Researcher: The target is a bacterial LTD domain-containing protein, possibly just one domain of it, and the starting design is a 63-residue minibinder.

Target: MTPPVDPNAVLMTGENSFIRLSHDGGKTQSDRFSHWRVLWCPAGAGHALFAQSELGGGQTRVYSDNAAVARWLQRTIETLLFPAFADTSVPVITAEFDRAGDPRSTAVEIVNSGPDRIRLTWYDCIEPFVLNAPPGFNHRPIGVFSTFFPARSAQIEWNGRFATGQPWAEMRGDRQASSACLAWSETWVTPRG

Starting design: MTKEERKKKAIVELMTALSIAIVEYGVDTQKFSDLAKEKIEAIVNGEDPDEVVKEFKKALEER

The predicted pose of the binder on its target:
Amino acid sequence: MTPPVDPNAVLMTGENSFIRLSHDGGKTQSDRFSHWRVLWCPAGAGHALFAQSELGGGQTRVYSDNAAVARWLQRTIETLLFPAFADTSVPVITAEFDRAGDPRSTAVEIVNSGPDRIRLTWYDCIEPFVLNAPPGFNHRPIGVFSTFFPARSAQIEWNGRFATGQPWAEMRGDRQASSACLAWSETWVTPRG
Amino acid sequence: MTKEERKKKAIVELMTALSIAIVEYGVDTQKFSDLAKEKIEAIVNGEDPDEVVKEFKKALEER
Repeated sequence: MTPPVDPNAVLMTGENSFIRLSHDGGKTQSDRFSHWRVLWCPAGAGHALFAQSELGGGQTRVYSDNAAVARWLQRTIETLLFPAFADTSVPVITAEFDRAGDPRSTAVEIVNSGPDRIRLTWYDCIEPFVLNAPPGFNHRPIGVFSTFFPARSAQIEWNGRFATGQPWAEMRGDRQASSACLAWSETWVTPRG
Repeated sequence: MTKEERKKKAIVELMTALSIAIVEYGVDTQKFSDLAKEKIEAIVNGEDPDEVVKEFKKALEER
């Protein structure tokens, strides 16, 4: 099987796993967490967590173990996904990142800073699939090739408190997905070539 | 092909192989995601991209 992306157009590769929760089936979000493990990009390698949650007063928070990577993600990718996460006036909080579990059962990402401990959990896995959105699709100038592990269930624990919203079901083309998803192989590309 | 082009090609090839192994063969995803990180670091640090991809693919075959 040939790769679905042009290797000469690669911007970044790594992982982007997310949890979006709602009290109303996805009409409004109560919580949004975007977790990155960047293996390679122009700014280097590192982790970032972008968070906006009822538990945190609805304010955007940015955590990272490599601020240059976090800022690169803001400028290049998060601005296209959720512009509130691209707000560079929000300071990058230095944090450590840990991981446990397995995306086919229960997967956990743990983010520890001085003031905050955040634990993200995905479970009730839906059959994984490859998502391919080439550059130009949906008027987006860059594309993405990703391996999605959608999860019917997710938990957010922030400093000992648990979020009360729920993930919701989504469709990605003809594939069953969720507003909570692990993407443990994700590559972003430009229209080059 | 430039050195940078060889690196990018290898990274794509490695991550494509990982995605196929995960989706089609159900390999230990955490183990091989961690190995992929190690191999990409090796490429970035100057190891031969073609040899690194070969090693990664061999590891996927041996599970």

How does the binder sit?

Modeller: Two helices lie against the target's strands and loops. In the first, binder Ile11, Val12 and Met15 meet a patch including target Val10, Thr13, Leu39 and Trp40, while Ile22 and Val23 reach target Phe149 and Phe129. The second helix passes over target Trp184 and Arg37. These structures and all the changes in binding are computed, not measured.

Researcher: What does leucine in place of Ser33 do in the second helix?

Modeller: Predicted binding is weaker. Serine hydrogen-bonds to target Glu15 and Arg37, whereas leucine keeps only the contact with Trp184. A hydrocarbon side chain probably suits these charged neighbours poorly.

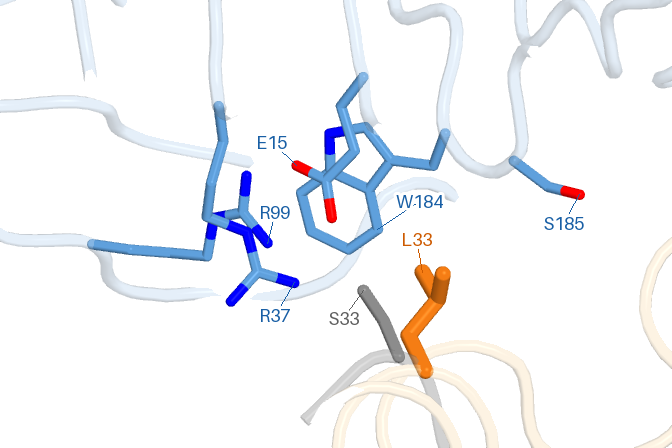
Leucine in place of Ser33 near target Glu15, Arg37 and Trp184, with the old side chain gray, the new one orange and target residues blue. Dashes in these pictures mark polar contacts in a single prediction; a bond that most other predictions lack is treated as absent in the text.

Researcher: And asparagine in place of Gln30, a turn earlier?

Modeller: Predicted affinity increases, making this the best design so far. Both residues rest against target Trp184, but asparagine also hydrogen-bonds to Asp102 and the Gly101 backbone. The shorter side chain seems to position its amide better for that loop, although binder Ser33 loses its bond to Glu15.

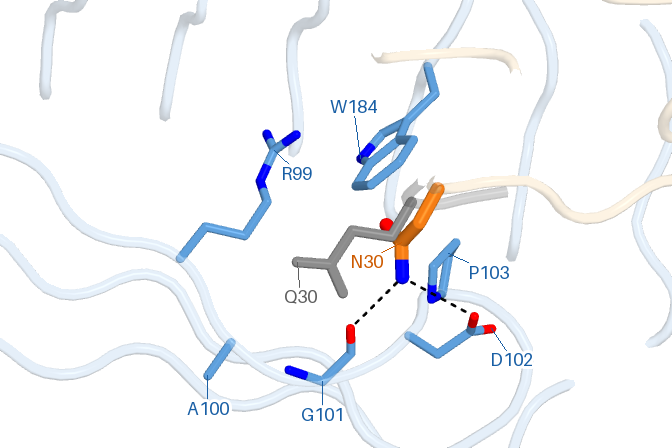
Asparagine in place of Gln30, with target Gly101, Asp102 and Trp184.

Researcher: With Asn30 kept, what about threonine in place of Lys8, in the first helix?

Modeller: That variant ranks lower, so Lys8 stays. Lysine lies against target Val10 and Trp40. Threonine keeps Trp40 and hydrogen-bonds to the Pro7 backbone, but leaves Val10, which may be the costlier change.

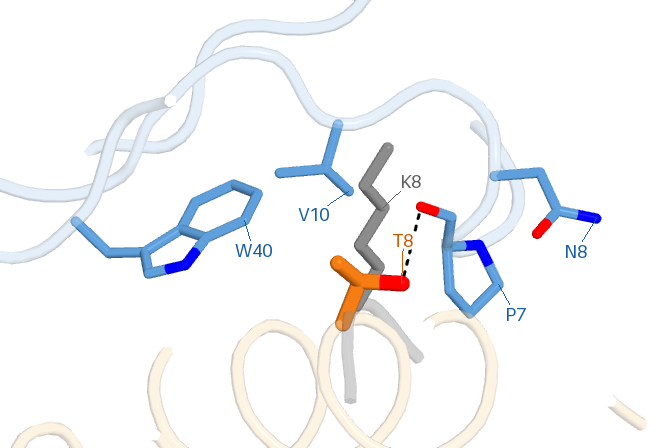
Threonine in place of Lys8, with target Pro7, Val10 and Trp40.

Researcher: How does glycine in place of Ser19, further along that helix, fare?

Modeller: The modelled interface improves, and Gly19 joins the best design so far. Serine's hydrogen bonds to target Thr147 and Ser185 disappear, as does the bond from Asn30 to Asp102. However, binder Met15 now reaches target Gly14, and Val23 reaches Pro128 and Thr147. Removing the side chain may let the helix settle closer.

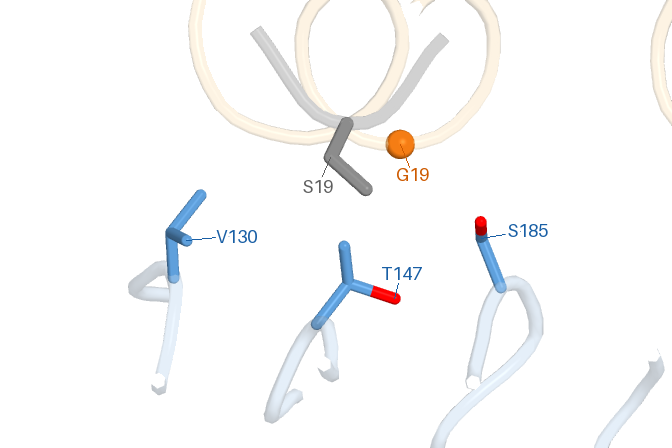
Glycine in place of Ser19, with target Val130, Thr147 and Ser185.

Researcher: What about isoleucine in place of Val12, tyrosine in place of Thr16 and valine in place of Asn30 together?

Modeller: Predicted affinity decreases sharply, and none is kept. The larger first-helix residues touch more of the target's N-terminal stretch, but Val30 cannot hydrogen-bond to Gly101, and Met15 and Val23 lose their recent gains. Any of the edits could be responsible.

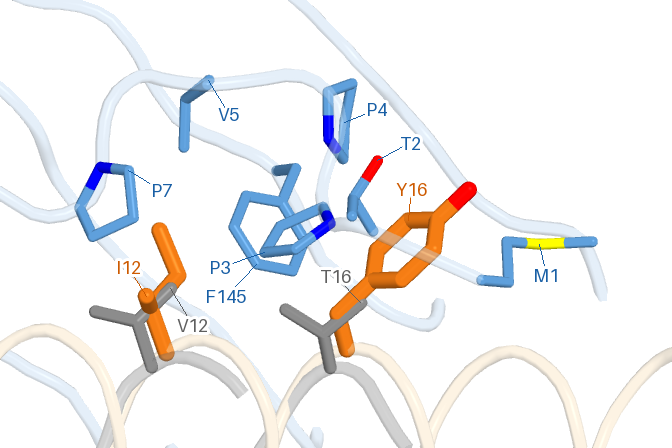
Isoleucine in place of Val12 and tyrosine in place of Thr16, with target Met1, Pro3, Pro4, Val5 and Phe145.

Researcher: And aspartate in place of Ser33?

Modeller: Predicted binding is much weaker, so serine remains. Aspartate forms salt bridges with target Arg37 and Arg99, but also brings its negative charge close to Glu15. Serine's neutral hydroxyl can partner either charge, which probably suits this mixed site better.

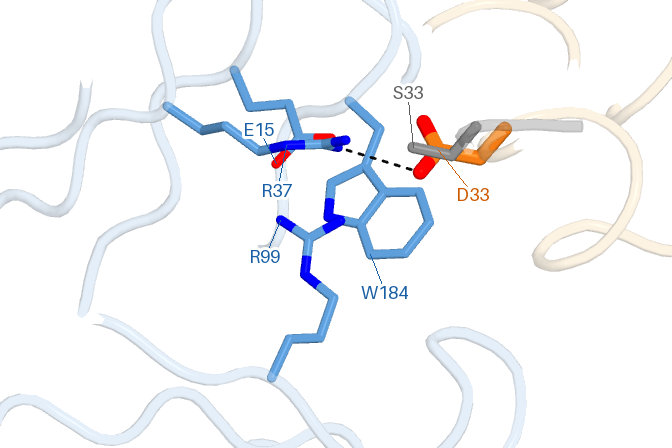
Aspartate in place of Ser33, with target Glu15, Arg37, Arg99 and Trp184.

Researcher: What happens with phenylalanine in place of Leu18, in the first helix?

Modeller: It ranks about the same and is not adopted. Leucine only grazes target Trp184 and Ser185. The ring rests against Ser185, a small polar residue that presumably offers it little, and binder Ser33 loses its Glu15 bond.

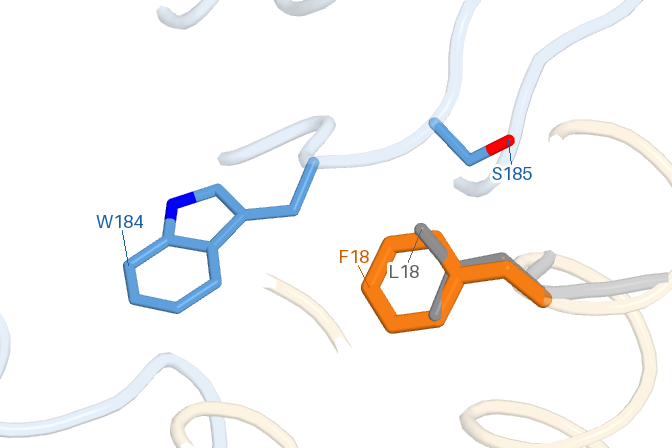
Phenylalanine in place of Leu18, with target Trp184 and Ser185.

Researcher: How about threonine in place of Glu5, glutamate in place of Thr16 and isoleucine in place of Lys37?

Modeller: The modelled interface deteriorates greatly, and all are dropped. Near the binder's N-terminus, Thr5 gains a hydrogen bond to target Asn8, and in the second helix Ile37 still touches Leu39. But Glu16 loses Pro4 and puts a charge beside Phe145, while Met15 slips off Leu39. Those last changes may matter, though no edit is isolated.

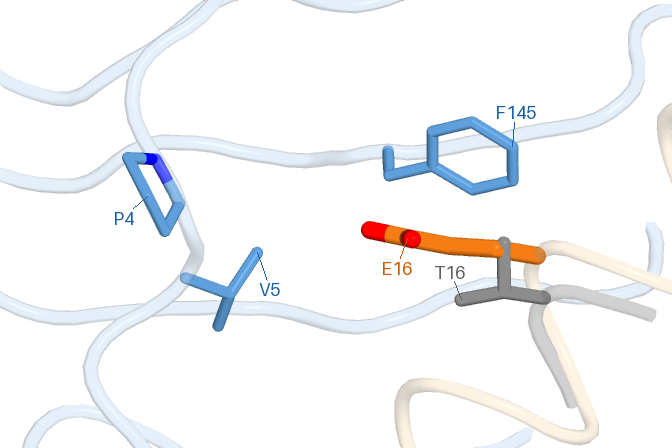
Glutamate in place of Thr16, with target Pro4, Val5 and Phe145.

Researcher: And isoleucine in place of both Met15 and Thr16, with aspartate in place of Asn30?

Modeller: This ranks far lower and is set aside. No reliable bound arrangement emerges, so new contacts cannot explain it. The edits replace the methionine spanning target Thr13, Leu39 and Ser185, the threonine against Phe145 and the amide bonded to Gly101, all at once.

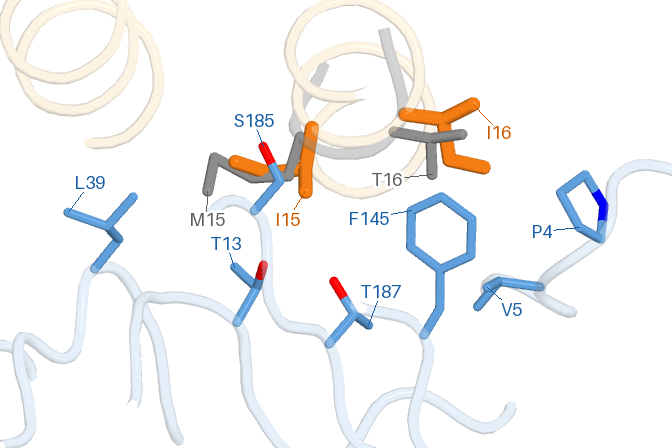
Isoleucine in place of Met15 and Thr16, with target Thr13, Leu39, Phe145 and Ser185.

Researcher: What does proline in place of Gly19 do?

Modeller: Predicted affinity decreases steeply, so glycine stays. Proline touches target Phe145 and Ser185, but the Met15 and Val23 contacts that arrived with glycine vanish. Like serine, it may hold the helix away, and lacking a backbone NH, it may also distort it.

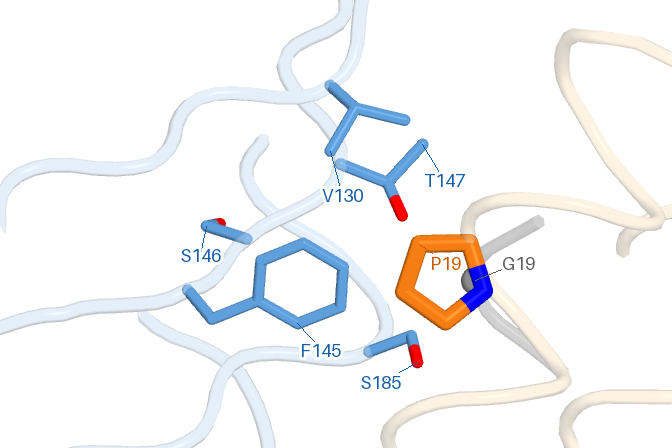
Proline in place of Gly19, with target Phe145, Thr147 and Ser185.

Researcher: What about tyrosine in place of Lys8, isoleucine in place of Val12 and leucine in place of Ser33?

Modeller: Predicted binding is far weaker, and nothing carries forward. Tyr8 trades target Trp40 for Ala9, Ile12 trades Pro7 for Val189, and Leu33 gives up the bonds to Glu15 and Arg37. That leucine was unfavorable alone, so it probably contributes.

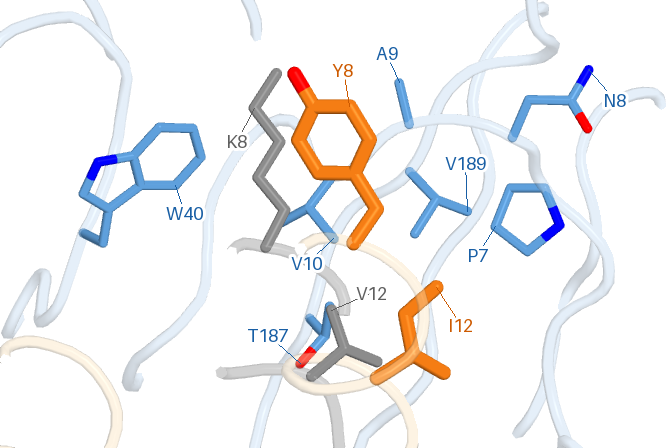
Tyrosine in place of Lys8 and isoleucine in place of Val12, with target Ala9, Val10, Trp40 and Val189.

Researcher: And glutamate in place of Met15, isoleucine in place of Leu18 and arginine in place of Ser33?

Modeller: The variant ranks much lower and is discarded. The new glutamate keeps the backbone bond to target Ser185 but loses Gly14 and Leu39, while Ile18 hardly reaches the target. Arg33 pairs with target Glu15 and Glu109, yet sits near Arg37 and Arg99. Lost packing and charge repulsion could both contribute.

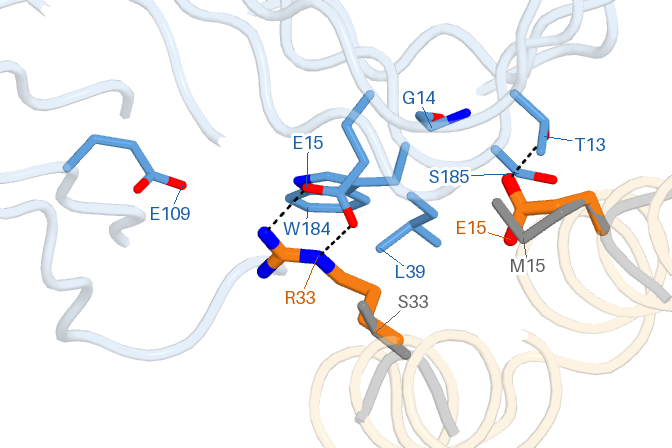
Glutamate in place of Met15 and arginine in place of Ser33, with target Thr13, Glu15, Leu39 and Glu109.

Researcher: How about serine in place of Lys8, proline in place of Gly26 and aspartate in place of Glu41?

Modeller: Predicted binding is stronger, and all three enter the best design so far. Ser8 exchanges lysine's packing for a hydrogen bond to the target's Val10 backbone. Binder Ile11 shifts from Trp40 to Val10, and Val44 picks up Trp40. Pro26, between the helices, only brushes Arg104, and Asp41, in the second helix, has no lasting contact. Serine makes the most visible change, but proline could help by stiffening the loop, so the credit cannot be assigned.

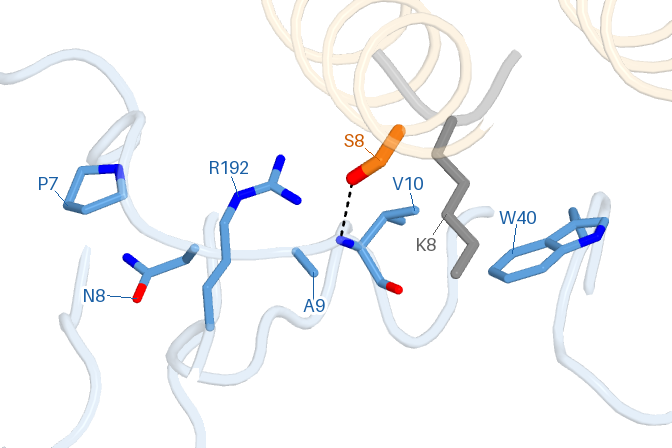
Serine in place of Lys8, with target Pro7, Val10 and Trp40.

Researcher: From there, what about serine in place of Leu18, leucine in place of Ile20 and tryptophan in place of Thr29?

Modeller: The modelled interface deteriorates markedly, so none is retained. Ser18 loses target Ser185, and Leu20 touches Met1. Early in the second helix, Trp29 spreads beyond Pro103 and Trp184 to the surrounding residues. Meanwhile binder Val12, Met15 and Thr16 lose contacts, suggesting that the combination displaces the first helix.

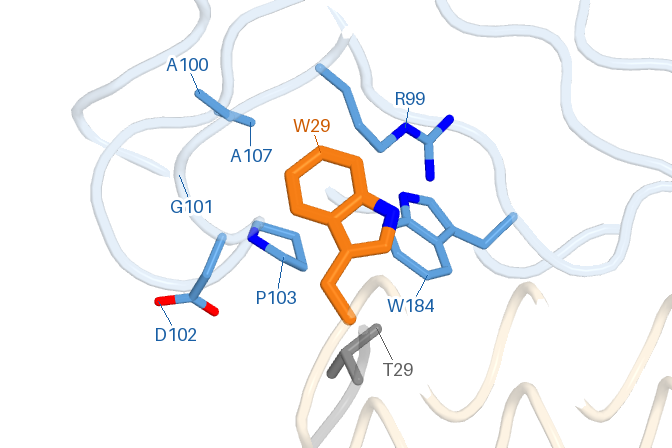
Tryptophan in place of Thr29, with target Arg99, Gly101, Asp102, Pro103 and Trp184.

Researcher: And asparagine in place of Thr16?

Modeller: Predicted affinity is essentially unchanged, and threonine stays. Both lie against target Phe145, so either small neutral side chain seems acceptable, even though binder Ile11 loses Val10.

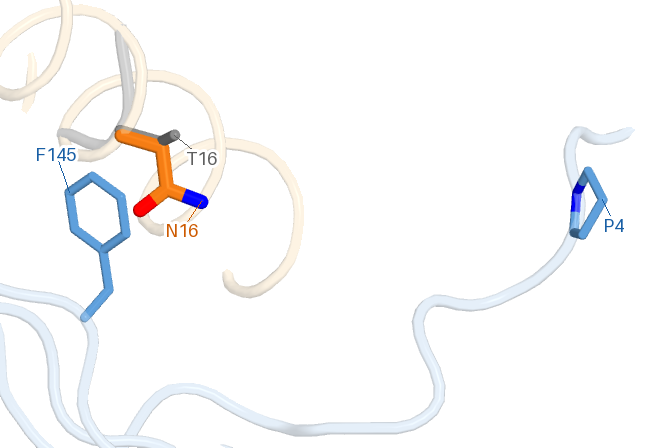
Asparagine in place of Thr16, with target Pro4 and Phe145.

Researcher: What about lysine in place of Glu5, aspartate in place of Pro26 and leucine in place of Lys37?

Modeller: Predicted affinity decreases substantially, and these are left out. Lys5 moves from target Arg192 to Asn8, perhaps repelled, while Leu37 keeps Leu39. Asp26 gains a salt bridge with Arg104, but binder Val23 loses its backbone bond to that arginine and its Pro128 contact. The individual effects cannot be separated.

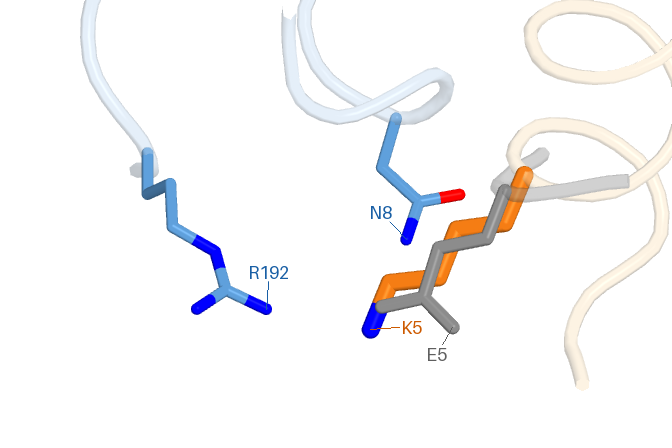
Lysine in place of Glu5, with target Asn8 and Arg192.

Researcher: Which design is best overall?

Modeller: The one carrying Ser8, Gly19, Pro26, Asn30 and Asp41. It ranks far higher than the start, with a confidently predicted interface.

Final design: MTKEERKSKAIVELMTALGIAIVEYPVDTNKFSDLAKEKIDAIVNGEDPDEVVKEFKKALEER

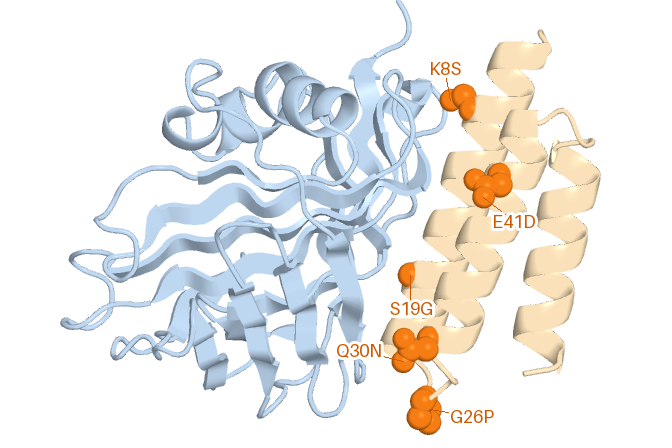
The final complex, with the target pale blue, the binder pale orange and side chains that differ from the start as orange spheres.

Researcher: So what does this target want from a binder?

Modeller: The predictions favor a close-fitting first helix with a nonpolar face. Binder Ile11 and Val12 cover target Val10, Met15 spans Thr13 and Leu39, and Ile22 and Val23 meet Phe149 while their backbones bond to Arg104. Position 19 does best as glycine, and position 16 accepts threonine or asparagine. Serine at 8 and proline at 26 are supported only together with Asp41.

On the second helix, they favor short, neutral hydrogen-bonding side chains: Asn30 for the target's Gly101 backbone, and Ser33 between Glu15 and Arg37. They argue against proline at 19 and leucine or a charge at 33, and, less certainly, against replacing Met15. Extra bulk or a new salt bridge appears to be a poor trade when existing packing is lost.